Designing a minibinder against a transglutaminase-like protein

The target is a transglutaminase-like superfamily protein, possibly a single domain of it. Its site is a mostly helical surface with adjoining loops, mixing polar side chains with aromatic and aliphatic ones.

Target sequence: MSLEFLNIANLLTKNQTLNQKIITLFYTVRDIPYGNIGSRNAIDVYKQNKGTCSGKHALLKELYVAIGVEVKEFIVMHSFNEIGVDFPKKVQQILDNTNIVDPHNFIKIKVNNQWLTIDATWNLQLKQFNFPINEIWNGNKSMPISVKCTNEVYETTQPEKLKKELIQKLPKKVQNQRLLFLKECTKWLDSV

Starting binder, 85 residues: MRKIISRSITVRQYEADDQKFLMIQFFAKLEKGHPLVKGTARNKEEGEEILEEAIEEAEREGDEELVRALREILEEFRRKVEELE

This is the structural model for those sequences.
């Protein structure tokens, strides 16, 4: 926990109830544009106003912890082939040739003695491409995870270490095609 | 000459505990610089003040490219806020 994240959270949520703060911080992070900045550090995501599911959820965790909310971190395995996004032709061709498996970050928070699923991955501008965005959340129940989940779900205190291990277990061809897919997808998303 | 390599403005109306909130996040970054402006505002007047102050500072520094970028952000901000009203 750092004073920096407490200061950020207080600025964003001044004069709000705890429930209002929880909702405000979700929308704040969800609306950060999705994209790769070469870092998954929470403060870099905030400062650069860009991040992937890894960095955005690291930031959201730090903000929730700063206001006294309990957080658990998770990884779920999914396939980008099943997410239903309107990818451009060049990106879609990679998916047509290979099943692109990826570990996805999300979190849970404790509200009223219940653990609620939170997924702030996709910013609202991506709706035009059919990304599975959590558009509206009223704070009283779990939201859907923003990928098509498999049953392979992990709770972890070291999500980036676990992601590396999970990727290394994939067939080498899939690992290579996953990198190509992410590169081409990032180029596309940077252009929109 | 510097280029704007990233800019965004997000205007969000949401509800929490049956109370309506507005959140405006804006950001601009030059190719070789720090973010030019990053701010969060909770109403139209607050957002205009932040952006107008940033424009005045850019004008004092003679940074014409930054002034133009910030004016574009201010115009988009006003348009998006009016769409909510």

All structures and binding outcomes here are computed predictions, not measurements. The binder meets the site with three strands and a loop. Each step makes its swaps in the binder, starting from the best design so far, and is judged against that design.

The first step puts glycine in place of Gln19 and leucine in place of Phe27. Per the model, binding falls sharply. Gln19 had hydrogen-bonded to target Gln20, and Phe27 had rested against target Gln48 and Asn49. The variant cannot be placed reliably on the target. Losing either the amide or the broad ring could be responsible, and both swaps are dropped.

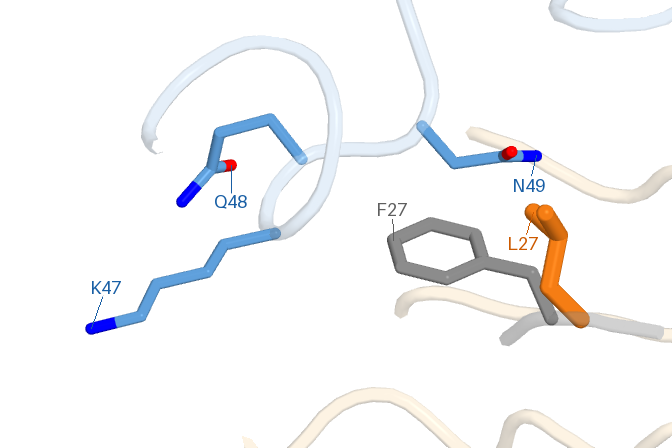
Leucine in place of Phe27 near target Lys47, Gln48 and Asn49, with the old side chain gray, the new one orange and target residues blue. Each close-up shows one of several predicted models, with close polar atoms joined by dashes; the text goes by what most predictions agree on, which may be fewer bonds.

With glycine in place of Phe26 and valine in place of Thr40, the binder is predicted to grip the target better. Position 26 makes no consistent contact before or after. On the third strand, Thr40 only grazed target Leu12, while valine also brushes target Gln16 and Thr24. A nonpolar side chain may suit this spot, though such light contacts explain little. Both swaps carry forward.

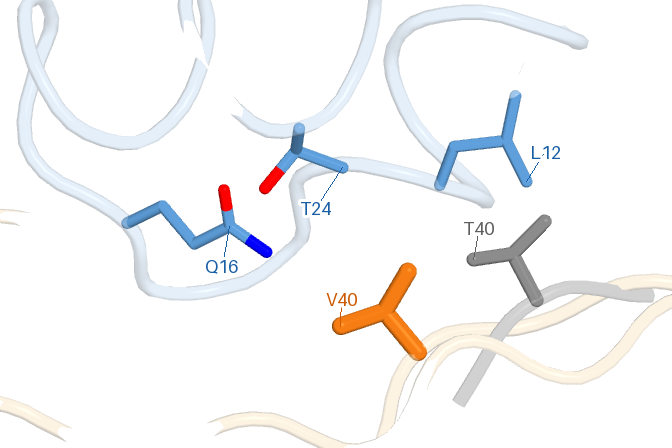
Valine in place of Thr40, with target Leu12, Gln16 and Thr24.

For the variant with methionine in place of Tyr14 and lysine in place of Phe27, the modelled interface binds far worse. Tyr14, on the first strand, had lain against target Ile23, Thr24 and Tyr27 and hydrogen-bonded to Thr24. No dependable binding position emerges. Flexible chains probably substitute poorly for the flat ring at one or both positions, and neither is kept.

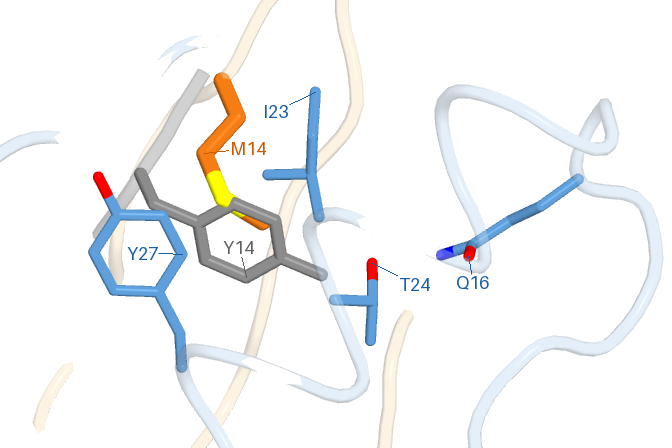
Methionine in place of Tyr14, with target Gln16, Ile23, Thr24 and Tyr27.

With arginine in place of Gln19 and serine in place of Gly39, computed binding moves downward. Arginine only skims target Gln20, where glutamine made a hydrogen bond, and position 39 stays at the fringe of target Leu12. Binder Met23 gains contact with target Tyr27, but the lost bond may matter more. The best design so far stands.

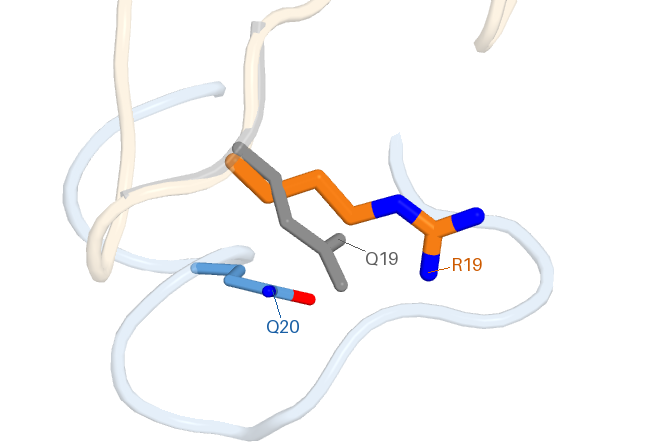
Arginine in place of Gln19, beside target Gln20.

Given lysine in place of Glu15 and isoleucine in place of Gln19, the binder is expected to grip far worse. Glu15 had only slight contact with target Ile23, and the variant's placement is uncertain. Isoleucine's side chain cannot hydrogen-bond to target Gln20, which fits the earlier losses at position 19, although the charge reversal at 15 may contribute. Both are discarded.

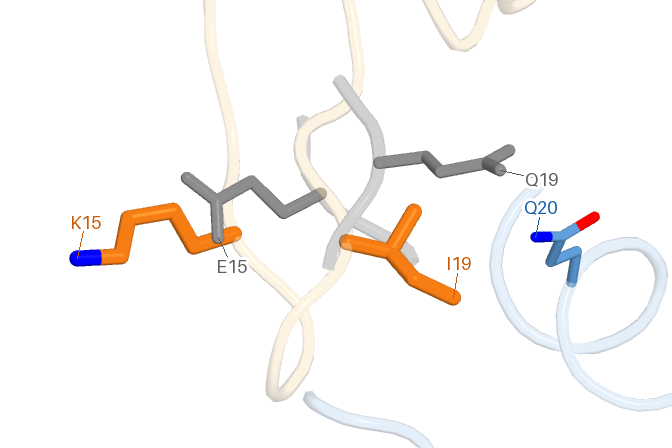
Isoleucine in place of Gln19 and lysine in place of Glu15, with target Gln20.

With glutamate in place of Ala16 and phenylalanine in place of Met23, the predicted interface binds much worse. Ala16 had sat against target Gln20 and Ile23, its backbone hydrogen-bonded to Gln20, while Met23 lay on target Thr28 and Asp31. The model finds no trustworthy arrangement. Both replacements are larger, so crowding is plausible, and neither carries forward.

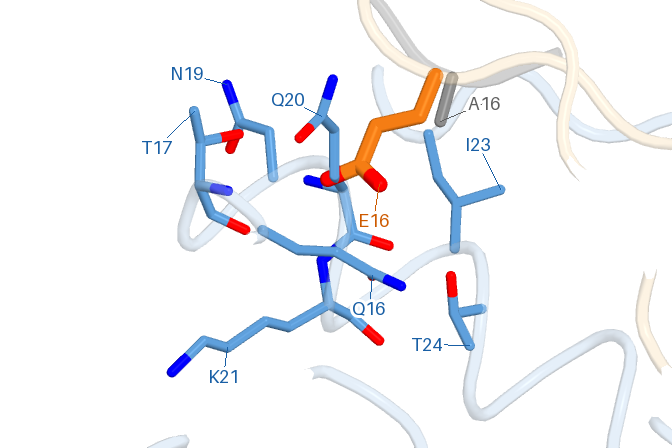
Glutamate in place of Ala16, with target residues including Asn19, Gln20 and Ile23.

Per the model, binding after phenylalanine in place of Tyr14 and glycine in place of Val40 drops steeply. Phenylalanine lacks the hydroxyl for bonding to target Thr24, and glycine removes the side chain that brushed target Leu12, Gln16 and Thr24. It may also loosen the strand. With no reliable complex to inspect, the cause stays open, and the pair is dropped.

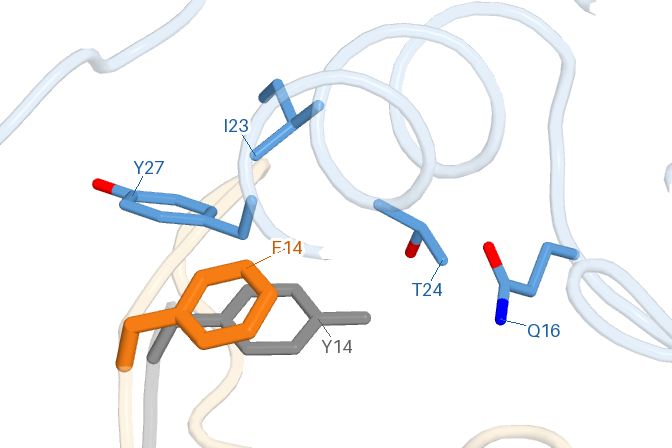
Phenylalanine in place of Tyr14, with target Gln16, Ile23, Thr24 and Tyr27.

With serine in place of Tyr14 and aspartate in place of Ala16, the binder's predicted grip is far worse. Its position on the target is again unresolved. Serine is probably too short to cover target Ile23 and Tyr27, and aspartate brings a charge where alanine fitted against target Gln20 and Ile23. The earlier residues stay.

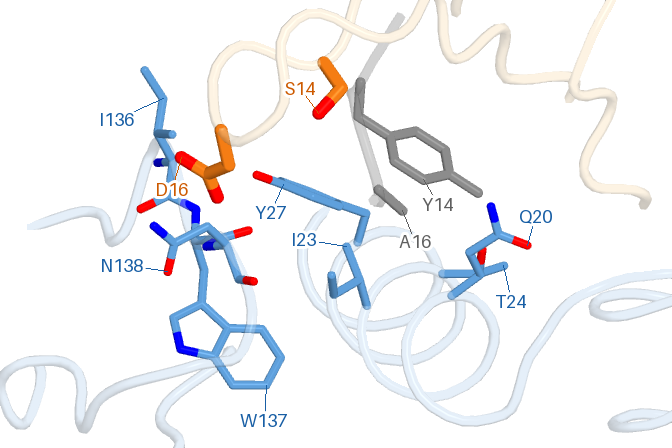
Serine in place of Tyr14 and aspartate in place of Ala16, with target Gln20, Ile23, Thr24 and Tyr27.

For the variant with glutamate in place of Asp17 and alanine in place of Pro35, the computed interface binds far better. In the loop, Asp17 had hydrogen-bonded to target Thr17. The longer glutamate bonds to both Thr17 and Asn19, still resting against Asn19 and Gln20. Position 35 has no lasting contact either way, but its neighbour His34 now meets target Lys47 and bonds to its backbone. Binder Gln25 shifts its hydrogen bond from the backbone of target Thr28 to that of Asp31. Extra reach and a strand freed of proline could both help, and both swaps are kept.

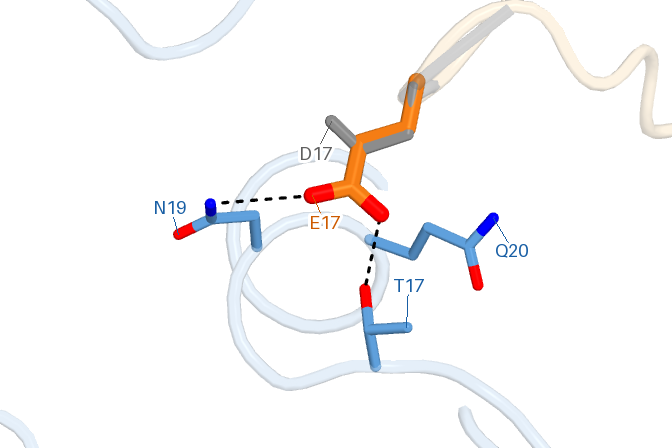
Glutamate in place of Asp17, with target Thr17, Asn19 and Gln20.

After aspartate in place of Tyr14 and tyrosine in place of Gln25, modelled binding moves far downward. No convincing complex forms in the prediction. Aspartate offers a small charged group to the largely nonpolar patch at target Ile23 and Tyr27, and tyrosine may be too bulky to repeat glutamine's bond to the backbone of target Asp31. Neither is retained.

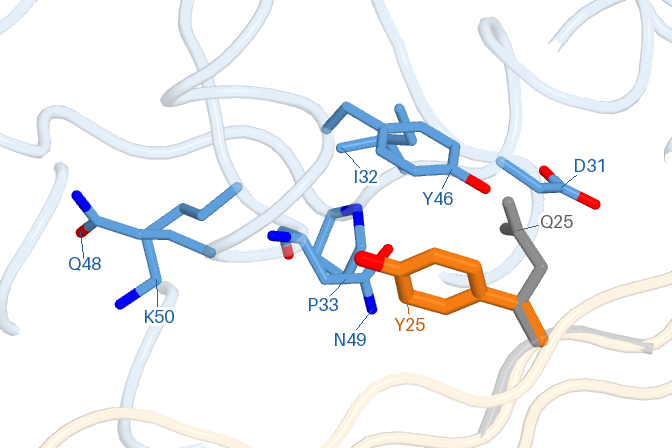
Tyrosine in place of Gln25, with target residues including Asp31, Ile32 and Asn49.

With phenylalanine in place of both Glu17 and Val40, the binder is predicted to grip much worse. The model cannot settle where it sits. A phenyl ring cannot make glutamate's hydrogen bonds to target Thr17 and Asn19, and one may overfill valine's space near target Leu12 and Gln16. The best design so far is unchanged.

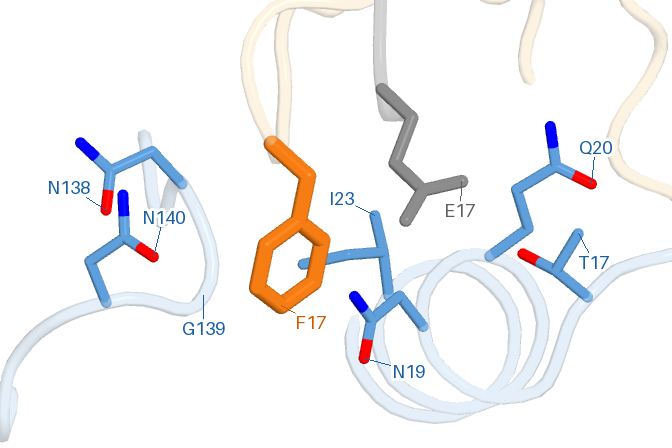
Phenylalanine in place of Glu17, with target residues including Thr17, Asn19 and Gln20.

For phenylalanine in place of Tyr14 and leucine in place of Phe21, the predicted interface binds worse. Phe14 still lies on target Thr24 and Tyr27 but loses the hydrogen bond and the Ile23 contact. Phe21 had pressed against target Gln16 and Gln20, whereas leucine merely grazes Gln16 and Thr24. Both are dropped. The milder loss suggests that glycine at 40 contributed to the earlier Phe14 variant's steep fall, though the parent designs differ.

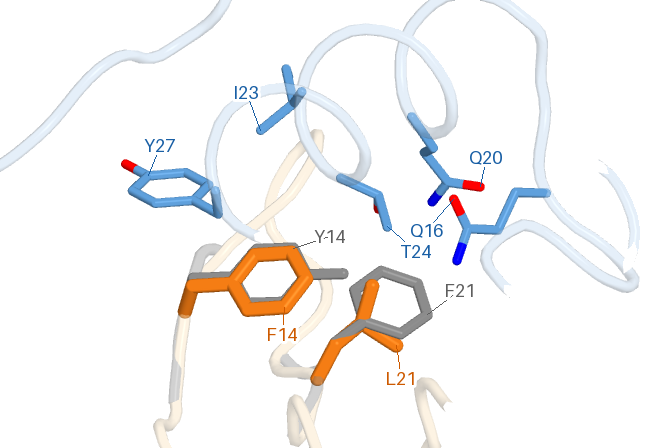
Phenylalanine in place of Tyr14 and leucine in place of Phe21, with target Gln16, Gln20, Ile23, Thr24 and Tyr27.

Per the model, tyrosine in place of Leu36 and isoleucine in place of Lys38 move binding downward. Both positions keep touching target Tyr46, but tyrosine trades target Asn49 for Lys47, and isoleucine gains target Leu12 while losing lysine's hydrogen bond to Asn49. Binder His34 also lets go of target Lys47, and Gln25 bonds to target Thr28 again. The new nonpolar contacts apparently do not repay the lost polar ones, and the swaps are set aside.

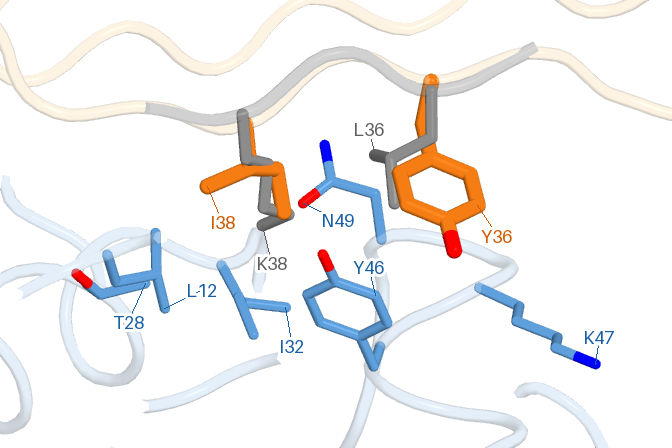
Tyrosine in place of Leu36 and isoleucine in place of Lys38, with target Leu12, Tyr46, Lys47 and Asn49.

With glycine in place of Asp18 and asparagine in place of His34, the binder grips better in the prediction. Asparagine keeps the bond to the backbone of target Lys47 but gives up histidine's packing against Lys47 and Gln48. Binder Met23 and Gln25 settle onto target Thr28, with Gln25 bonding to its backbone instead of Asp31's, while Leu36 leaves target Asn49. Position 18 makes no regular contact, though glycine might ease the loop's turn. The contacts do not clearly explain the gain. Both swaps carry forward.

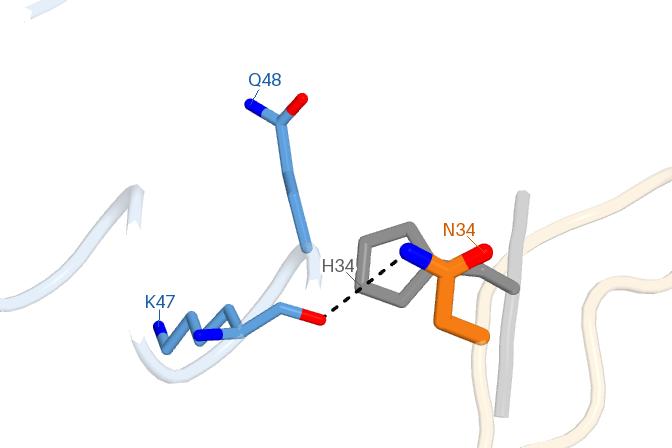
Asparagine in place of His34, with target Lys47 and Gln48.

For lysine in place of Glu17 and tyrosine in place of Phe21, the modelled interface binds about the same. Lysine gives up the bonds to target Thr17 and Asn19 but touches target Ile23 and bonds to target Asn140 and the backbone of Asn138. Tyr21 keeps the ring's contacts and adds a hydrogen bond to target Gln20, while binder Gln19 loses its own. These exchanges seem to balance, and the best design so far stays.

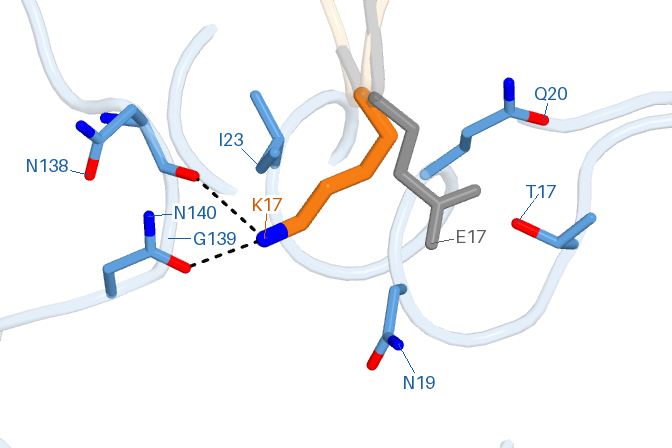
Lysine in place of Glu17, with target residues including Thr17, Asn19, Asn138 and Asn140.

With histidine in place of Glu17 and glutamate in place of Val40, computed binding falls a long way. The variant has no credible placement. Histidine may lack the flexible reach of glutamate or lysine, and glutamate puts a charge where valine had come to rest against target Thr13 and Gln16. Both are discarded.

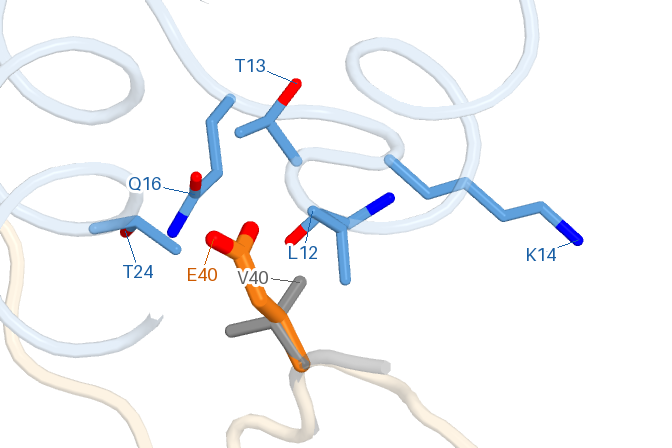
Glutamate in place of Val40, with target residues including Leu12, Thr13 and Gln16.

With tyrosine in place of Arg12 and valine in place of Tyr14, the binder is expected to grip worse. Arg12 had touched target Leu124 and sat near the like charge of target Arg30. Tyrosine removes that pairing, lies against target Tyr27 and Asp31, and bonds to Asp31 and the Tyr27 backbone. Valine, however, keeps only target Tyr27, losing Ile23 and the bonds to Gln16 and Thr24. That loss probably outweighs any benefit at 12, and neither swap is kept.

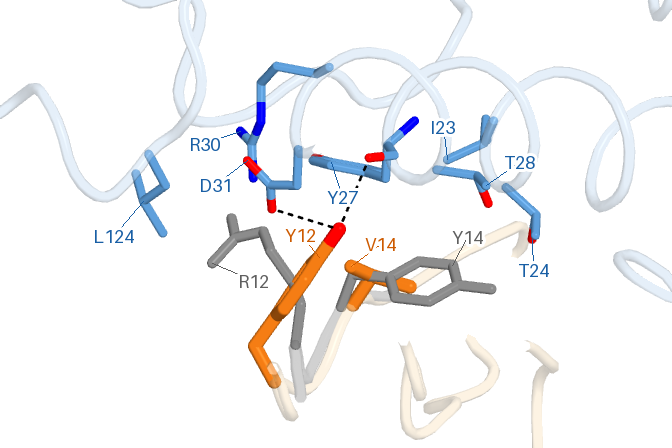
Tyrosine in place of Arg12 and valine in place of Tyr14, with target Ile23, Thr24, Tyr27, Arg30 and Asp31.

The best design overall carries Glu17, Gly18, Gly26, Asn34, Ala35 and Val40. It is predicted to bind far better than the start, with a confidently modelled interface.

Final binder: MRKIISRSITVRQYEAEGQKFLMIQGFAKLEKGNALVKGVARNKEEGEEILEEAIEEAEREGDEELVRALREILEEFRRKVEELE

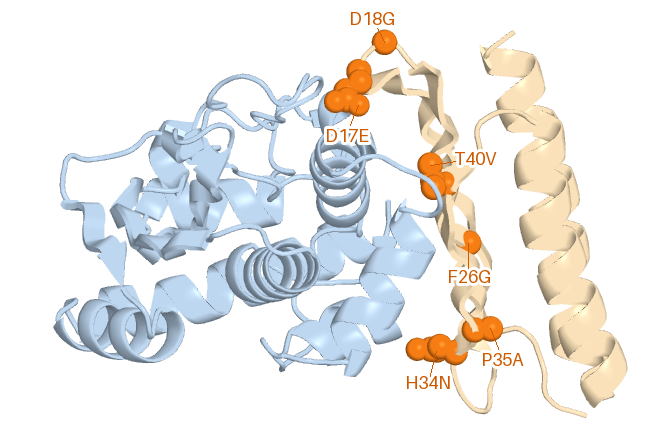
The final complex, with the target pale blue, the binder pale orange and side chains that differ from the start as orange spheres.

Because the swaps came in pairs, each position's preference is an inference. The predictions favor tyrosine at binder position 14, covering target Ile23, Thr24 and Tyr27 and hydrogen-bonding to Gln16 and Thr24. Every variant without it fares worse. Around target Gln20, they favor small Ala16, the amide of Gln19 and an aromatic ring at 21. Position 17 suits a long, flexible polar chain, either glutamate or, alongside Tyr21, lysine.

Across the rest of the sheet, they favor Met23 and Gln25 over target Thr28, Phe27 against target Gln48 and Asn49, Asn34 bonding to the target's Lys47 backbone, and Leu36 and Lys38 at target Tyr46, with lysine reaching Asn49. Position 40 suits compact, nonpolar valine. The changes to avoid are replacing the rings at 14, 21 and 27 with nonaromatic chains, acids at 16, rings at 17, 23 or 25, and glycine, bulk or charge at 40.